# Fitting a helical minibinder to a STAS domain

The site on this STAS domain-containing protein from Coxiellaceae poses a mixed chemical problem. Its helices expose nonpolar side chains right beside a cluster of arginines and lysines, so a binder has to bury a greasy surface without stranding the neighbouring charges.

Target sequence: MTSNVFKVSGAITFETALALRKRGDRWIEKEKDILVDFQAVDQCNSAGLAVMTAWLRKAKRLNKSIGFIKIPSSLRVIAAVCGMTEILGIE

Starting binder, a 79-residue helical miniprotein: EEEEEEEEEEEDEEIEELAILLLLYTIDRALSSKNPVIREKALKQIKKYLKEFAEAKSKEELSKLDAEIAKLVSEVESQ

Folding the sequences together gives this model.
Amino acid sequence: MTSNVFKVSGAITFETALALRKRGDRWIEKEKDILVDFQAVDQCNSAGLAVMTAWLRKAKRLNKSIGFIKIPSSLRVIAAVCGMTEILGIE
Amino acid sequence: EEEEEEEEEEEDEEIEELAILLLLYTIDRALSSKNPVIREKALKQIKKYLKEFAEAKSKEELSKLDAEIAKLVSEVESQ
């Protein structure tokens, strides 16, 4: 039941951010209801928040729903200090 | 004439990618700031810009946002 899950793995960094964003964009274009699963992410910084916001923007422009699950605590903290937890739905 | 259309599409991608890079860099610089007044001020602007980026619908809006974020980066990096 969860074939619409986009699984992210490895490091989310300045070097990987744009490629990762484009991969997620293609998933968002293909699916109706998207869940992004961060369980396999082993390193994450501010790039994670910027990319998540870009995916939210893409989903909104296509009138699609997107959710983020299993988010690393470091990324949750970044989202909280930037005031983005409610908009991203990751309280 | 067809070159103008291709150039415009490349501009849209470049403007959006620049916004992403400016945002991730500005957040990193703000979180690294040792001055709590500067950090808190920068984070308020970052919150505003992240919301604007999420809602921006045109390349004109993104281009203005890019310029504003770049200015914030300069302010956070200045001593």

All structures and binding outcomes here are computed, and none has been measured. Each variant is made from the baseline, the best design so far, and compared with it.

## The rim and the basic patch

Introduce Leu23 to Ala and Glu55 to Phe, and what you get is a large decline in predicted binding. Leu23, on helix 1, only grazes the target's Ala50, and Glu55, on helix 2, only grazes its Lys60. The variant has no reliable placement on the target, which the loss of such faint contacts does not explain.

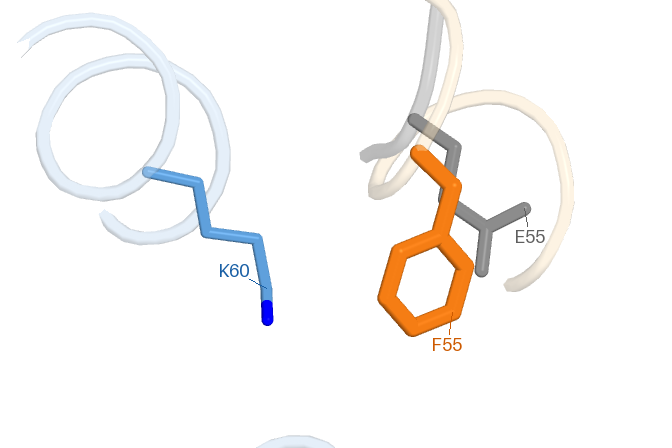
Glu55 to Phe beside the target's Lys60, with the old side chain gray, the new one orange and target residues blue. The close-ups each come from a single predicted structure, whose polar contacts are dashed; a bond that most other predictions lack is treated as absent in the text.

The variant with Glu17 to Lys and Lys51 to Glu is one to drop: it is predicted to bind far worse. On helix 1, Glu17 packs on the target's Leu18 and forms salt bridges with its Arg21 and Lys22, while Lys51 on helix 2 lies against its Ile87. No dependable complex emerges. A lysine facing positive charges is a likely culprit, though a carboxylate beside Ile87 may hurt too.

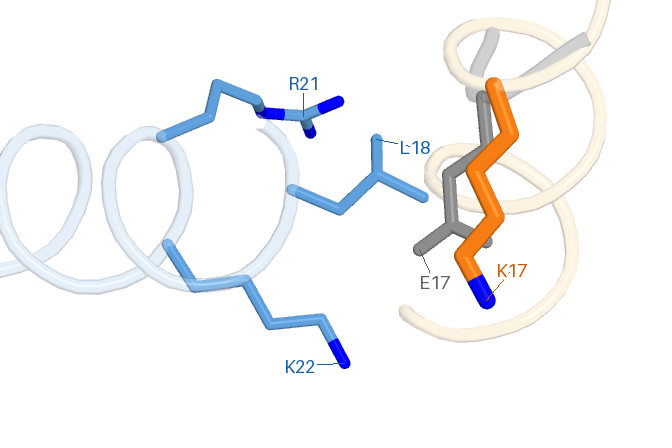
Glu17 to Lys, with the target's Leu18, Arg21 and Lys22.

## Helix 2 and the stretch around the target's Cys82

So, Leu23 to Met with Ile46 to Met, versus the baseline: the variant is expected to bind much more weakly. Position 23 loses its brush with the target's Ala50, and position 46, on helix 2, its packing on Cys82. The binder's Leu43 picks up the target's Val81, but Ile27 lets go of its Leu49. Flexible methionines may hold this surface in shape less well than branched side chains.

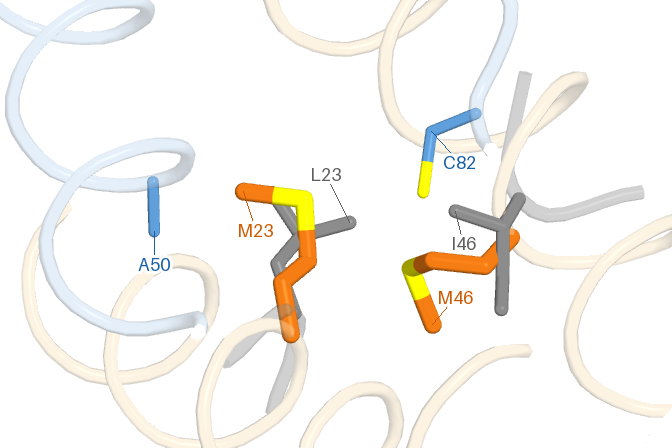
Ile46 to Met and Leu23 to Met, with the target's Ala50 and Cys82.

Make Lys47 to Glu and Leu50 to Phe, both on helix 2, and the result is a steep fall in computed binding. Lys47 lies over the target's Cys82 and Gly83, and Leu50 fits among its Leu49, Thr53 and Met84. The variant's position is uncertain. The ring may be too bulky, or the glutamate may be repelled by backbone carbonyls where the target's helix ends.

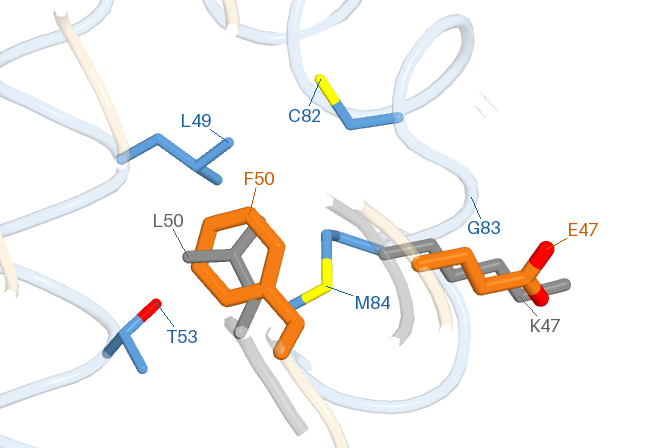
Leu50 to Phe and Lys47 to Glu, with the target's Leu49, Thr53, Cys82, Gly83 and Met84.

The variant with Lys47 to Arg and Lys51 to Ile is a keeper, predicted to bind better. Arg47 retains the packing on the target's Cys82 and Gly83 and adds a hydrogen bond to the Gly83 backbone. Ile51 meets the target's Ile87 as the lysine did, but with a wholly nonpolar side chain. Elsewhere, the binder's Glu13 gains a salt bridge to the target's Arg21, and Ile46 leaves Cys82. Either edit could account for the gain, and both enter the baseline.

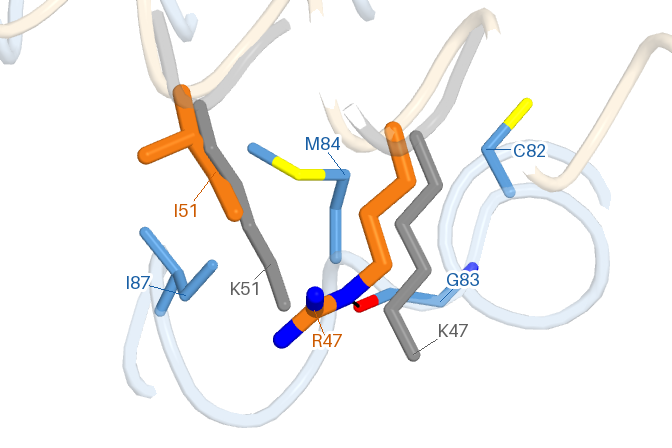
Lys47 to Arg and Lys51 to Ile, with the target's Cys82, Gly83, Met84 and Ile87.

Set Glu13 to Gln with Ile51 to Ser against this new baseline, and the variant's predicted binding is far weaker. Glutamine removes the charge on helix 1 that pairs with the target's Arg21, and serine offers little surface to its Ile87. With no trustworthy model of the complex, I can only suspect that both losses matter.

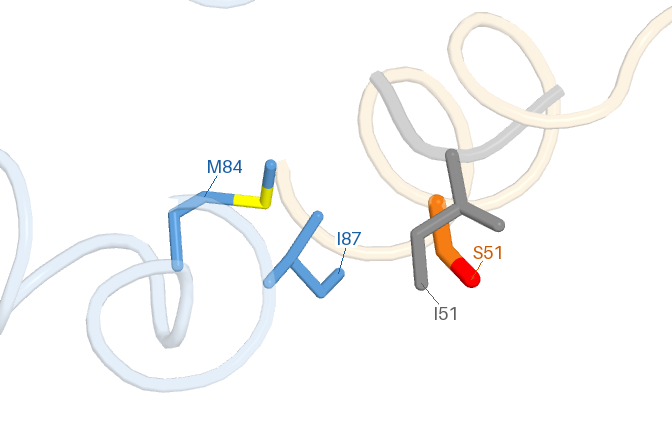
Ile51 to Ser, with the target's Met84 and Ile87.

## Helix 1 and the nonpolar face

Introduce Asp28 to Leu and Lys57 to Asp, and you get a sharp drop in modelled binding. Asp28 on helix 1 rests against the target's Phe14, and Lys57, in the loop after helix 2, makes a backbone hydrogen bond to its Arg61. Leucine by a ring and aspartate by an arginine both sound reasonable, yet the variant finds no convincing pose. The contacts do not say why.

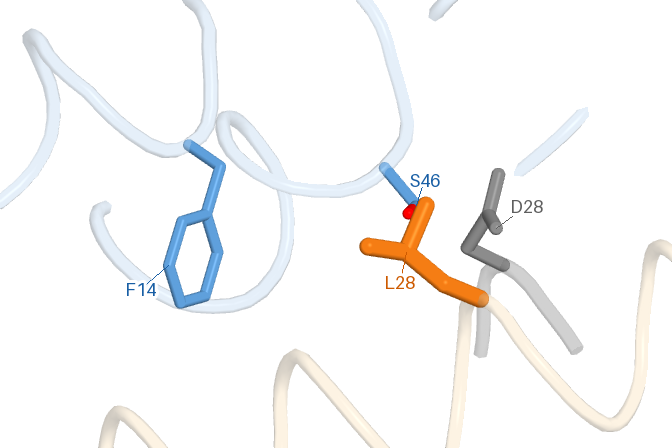
Asp28 to Leu, with the target's Phe14 and Ser46.

The Glu17 to Asp and Leu31 to Lys variant is a discard, expected to bind much worse, and it cannot be placed with confidence. Aspartate keeps the charge but may be too short to reach the target's Arg21 and Lys22 while covering Leu18. Farther along helix 1, lysine brings a charge to where Leu31 packs on the target's Ile78, which could also be costly.

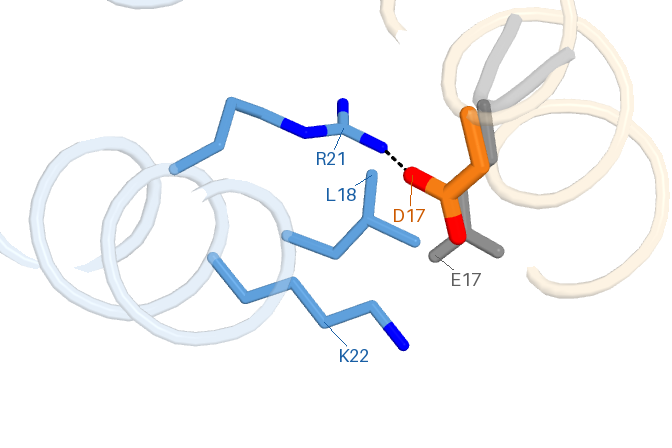
Glu17 to Asp, with the target's Leu18, Arg21 and Lys22.

Take Leu43 to Ser with Leu50 to Glu, versus the baseline: the variant binds far more weakly in the prediction. These helix 2 leucines cover nonpolar ground on the target, Leu43 at Val81 and Leu50 at Leu49, Thr53 and Met84. No reliable pose remains. Serine probably leaves a gap, and glutamate would have to shed water with no positive partner among those residues.

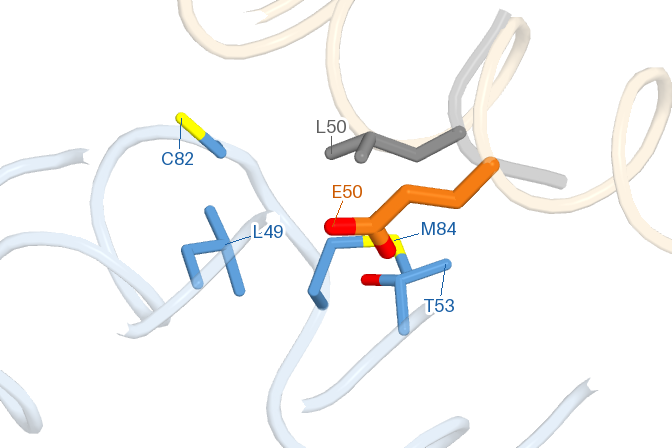
Leu50 to Glu, laid onto the earlier design's pose, with the target's Leu49, Thr53, Cys82 and Met84.

Put in Glu13 to Ser and Leu23 to Phe, and what follows is a large loss of predicted binding. Serine cannot keep the salt bridge to the target's Arg21, and phenylalanine adds bulk where leucine hardly reaches its Ala50. The docking is uncertain, but the starting design docks without that salt bridge, so I suspect position 23, perhaps through the binder's own packing.

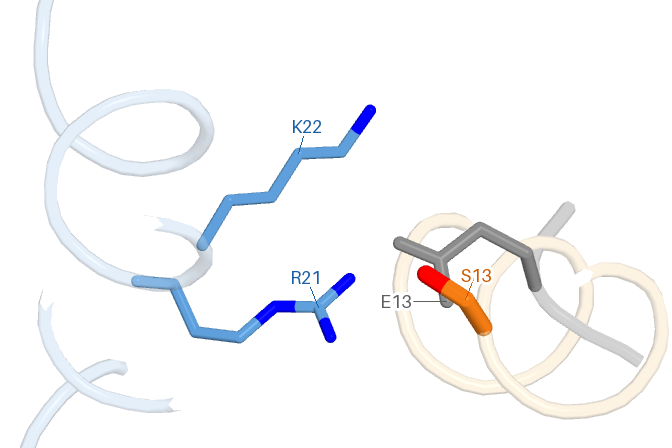
Glu13 to Ser, with the target's Arg21 and Lys22.

The Leu24 to Ala and Leu31 to Phe variant brings no real gain or loss in computed binding. Ala24, on helix 1, keeps the leucine's packing on the target's Phe14 and Ala47 and its backbone hydrogen bond to Ser46, so a long side chain seems unnecessary there. Phe31 still meets the target's Ile78 and also reaches Val81. The edits could be offsetting each other, and the baseline stays as it is.

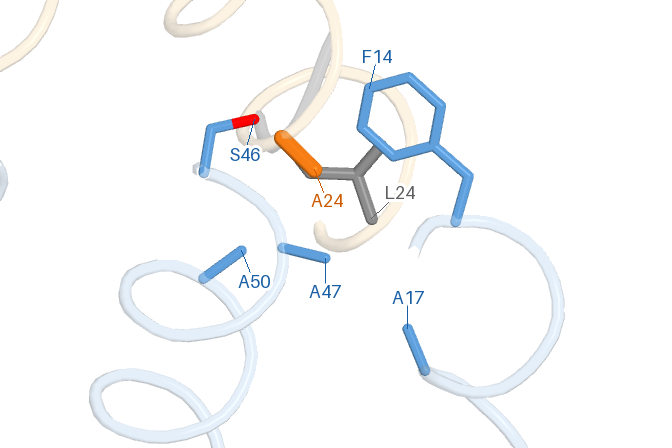
Leu24 to Ala, with the target's Phe14, Ala17, Ser46, Ala47 and Ala50.

## Around the target's Leu49 and Arg57

So, Ile27 to Leu with Leu62 to Gln, against the baseline: predicted binding is much weaker. Ile27 on helix 1 nestles among the target's Ser46, Leu49 and Cys82, and Leu62 on helix 3 lies against its Arg57. The variant has no credible pose. Moving a branch point could spoil a snug fit, and glutamine may be a poorer partner for the arginine's aliphatic stem.

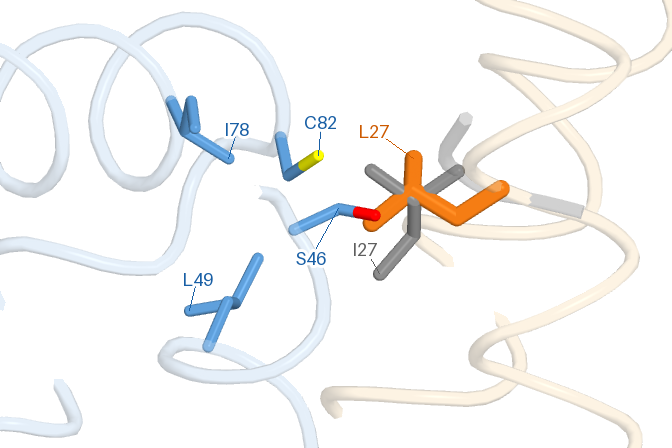
Ile27 to Leu, with the target's Ser46, Leu49, Ile78 and Cys82.

Introduce Ile51 to Phe and Leu62 to Trp, and you get a heavy decline in expected binding. Both put aromatic rings where aliphatic side chains meet the target, at Ile87 and Arg57 respectively. The model no longer settles on an arrangement, which suggests that at least one spot cannot take the extra bulk.

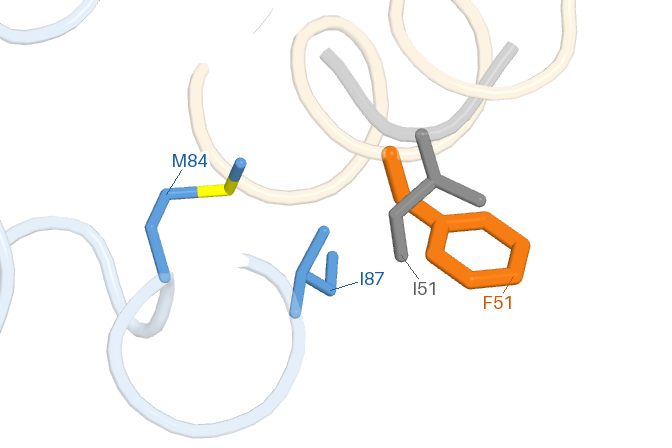
Ile51 to Phe, with the target's Met84 and Ile87.

The Ile27 to Leu and Phe53 to Trp variant is one to set aside, modelled as binding far worse and with no secure placement. Phe53 on helix 2 packs on the target's Thr53, Ala54 and Arg57 and makes a backbone hydrogen bond to Arg57. An indole may overfill that space. However, leucine at 27 also accompanied an earlier large loss, so the tryptophan cannot be singled out.

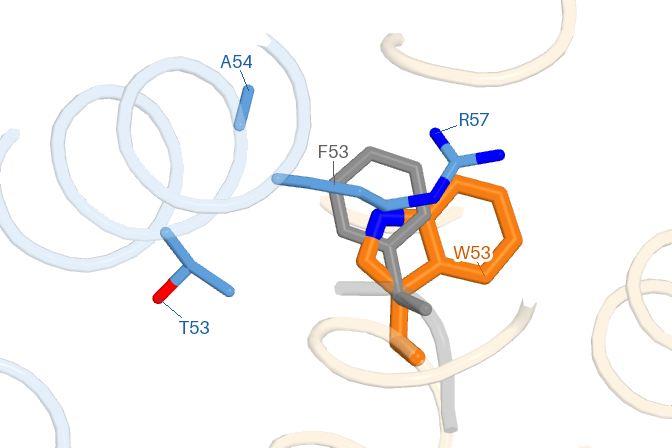
Phe53 to Trp, with the target's Thr53, Ala54 and Arg57.

Compare Ile20 to Glu plus Leu62 to Lys with the baseline, and the variant is predicted to bind much more weakly. Ile20 on helix 1 sits among the target's Leu18, Arg21 and Ala54, so a glutamate would probably be partly buried despite the nearby arginine. Lys62 would bring like charge toward the target's Arg57. Both are inferences, since the variant yields no dependable structure of the complex.

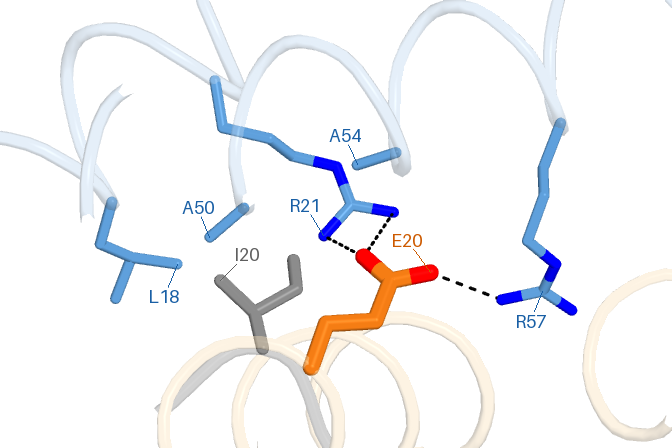
Ile20 to Glu, with the target's Leu18, Arg21, Ala50, Ala54 and Arg57.

## The target's Phe14 and the ends of helix 2

Bring in Leu24 to Lys and Asp28 to Ser, and the result is a large fall in computed binding. Both original residues touch the target's Phe14, and Leu24 also lies against its Ala47. The pose becomes unreliable. Since alanine is tolerated at 24, losing the leucine is an unlikely cause; burying a charge there, or shortening residue 28, is more plausible.

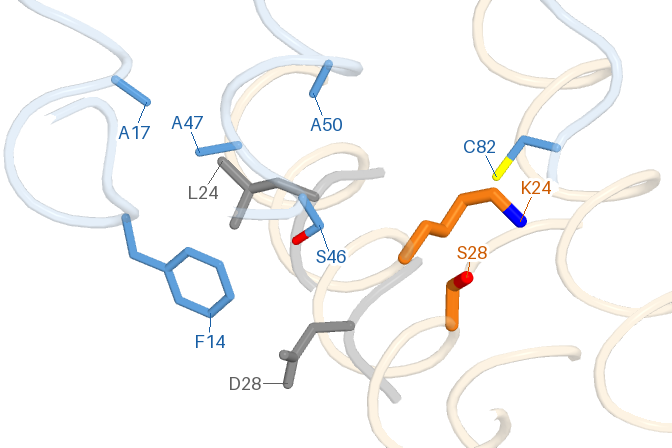
Leu24 to Lys and Asp28 to Ser, laid onto the earlier design's pose, with the target's Phe14, Ser46, Ala47 and nearby residues.

The Leu23 to Phe and Ala56 to Leu variant is another to drop, expected to bind far worse. Ala56, in the loop after helix 2, makes backbone hydrogen bonds to the target's Arg57 and Arg61, and a larger side chain might disturb that turn. With the binder's placement in doubt, though, the return of phenylalanine at 23, beside the target's Ala50, is just as suspect.

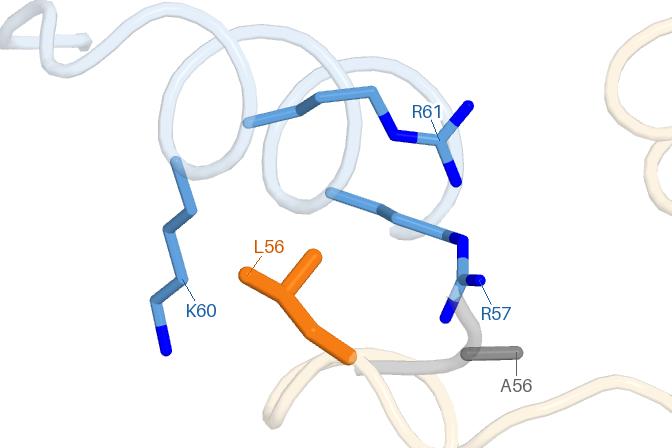
Ala56 to Leu, with the target's Arg57, Lys60 and Arg61.

So, Leu24 to Ala with Ala54 to Ile, versus the baseline: the variant is predicted to bind tighter. Ala24 again preserves the contacts with the target's Phe14, Ser46 and Ala47. On helix 2, Ala54 only skims the target's Thr53, Leu56, Arg57 and Lys60, whereas Ile54 packs properly on Thr53 and Lys60.

The binder's Ile20 also gains the target's Ala50, and Tyr25 its Phe14. In exchange, Glu13 loses its salt bridge, Leu50 its contact with Leu49, and Lys57 its hydrogen bond to Arg61. Isoleucine may fill spare room while alanine lets helix 1 settle, but neither edit is tested alone. Both are carried into the baseline.

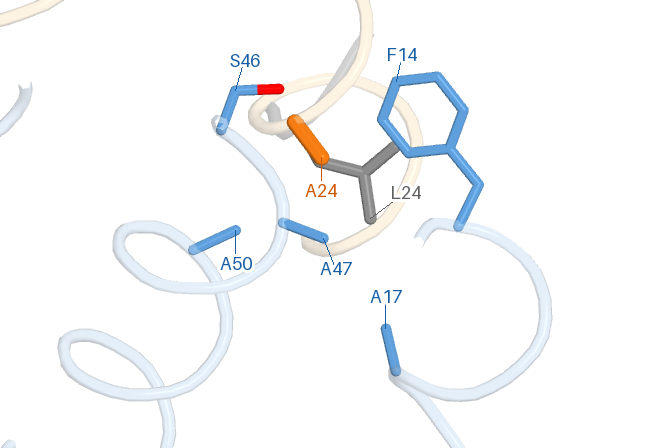
Leu24 to Ala, with the target's Phe14, Ala17, Ser46, Ala47 and Ala50.

Introduce Glu3 to Gly and Leu43 to Phe, and what you get is essentially no shift in predicted binding. Position 3, early in helix 1, makes no lasting contact with the target in either form. Phe43 packs on the target's Val81 and Cys82, which the leucine in this baseline only brushes. The added contact brings no evident benefit, and neither edit is kept.

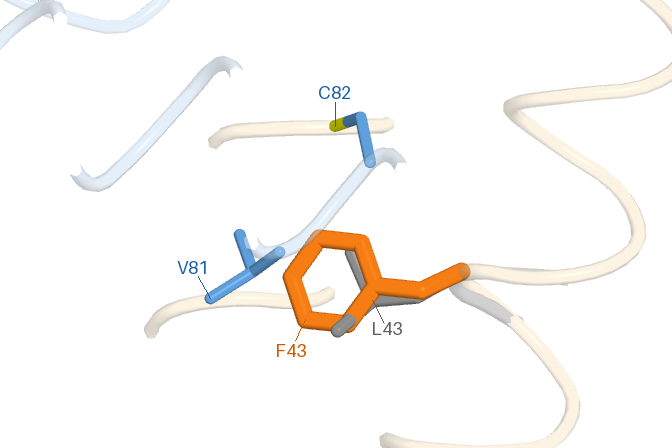
Leu43 to Phe, with the target's Val81 and Cys82.

## The interface as a whole

The best design overall carries Leu24 to Ala, Lys47 to Arg, Lys51 to Ile and Ala54 to Ile. Its interface is modelled with confidence, and it is predicted to bind better than the starting design.

Final binder: EEEEEEEEEEEDEEIEELAILLLAYTIDRALSSKNPVIREKALKQIRKYLIEFIEAKSKEELSKLDAEIAKLVSEVESQ

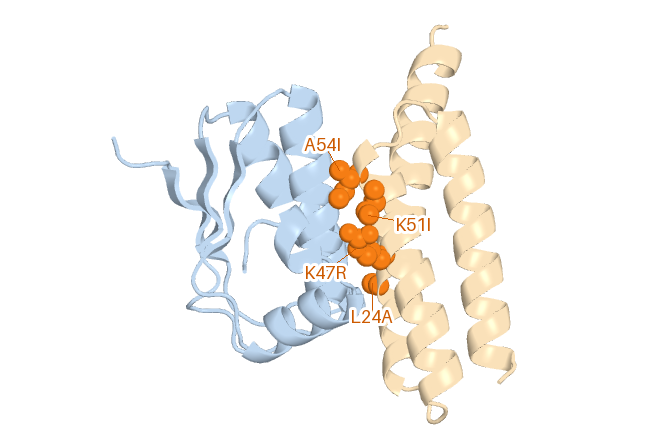
The final complex, with the target pale blue, the binder pale orange and the side chains that differ from the start as orange spheres.

Because the edits come in pairs, the lesson for any single position is provisional. The predictions favor a nonpolar centre with closely matched side chains. On the binder's helix 1, Ile20 and Leu21 cover the target's Leu18, Ala24 and Tyr25 meet Phe14 alongside Asp28, Ile27 fits between Leu49 and Cys82, and Leu31 reaches Ile78. On helix 2, Leu50 and Phe53 cover the target's Thr53, Ala54 and Met84, with isoleucines at 51 and 54 extending the packing to Ile87 and Lys60.

Around that centre, the predictions favor glutamates at binder positions 16 and 17, facing the target's Arg21, Lys22 and Arg57, and an arginine at 47 that can bond to the Gly83 backbone. They also favor keeping Ala56, whose backbone meets Arg57 and Arg61, and Leu62 against Arg57.

They argue against charges at binder positions 20, 24, 31 and 50, positive residues facing the basic patch, and larger rings at 50, 51, 53 and 62. Leu23 is best left alone despite its faint contact, since every variant that replaces it is predicted to bind far worse. Extra bulk is tolerated at 31 and 43, but the predictions show no reward for it.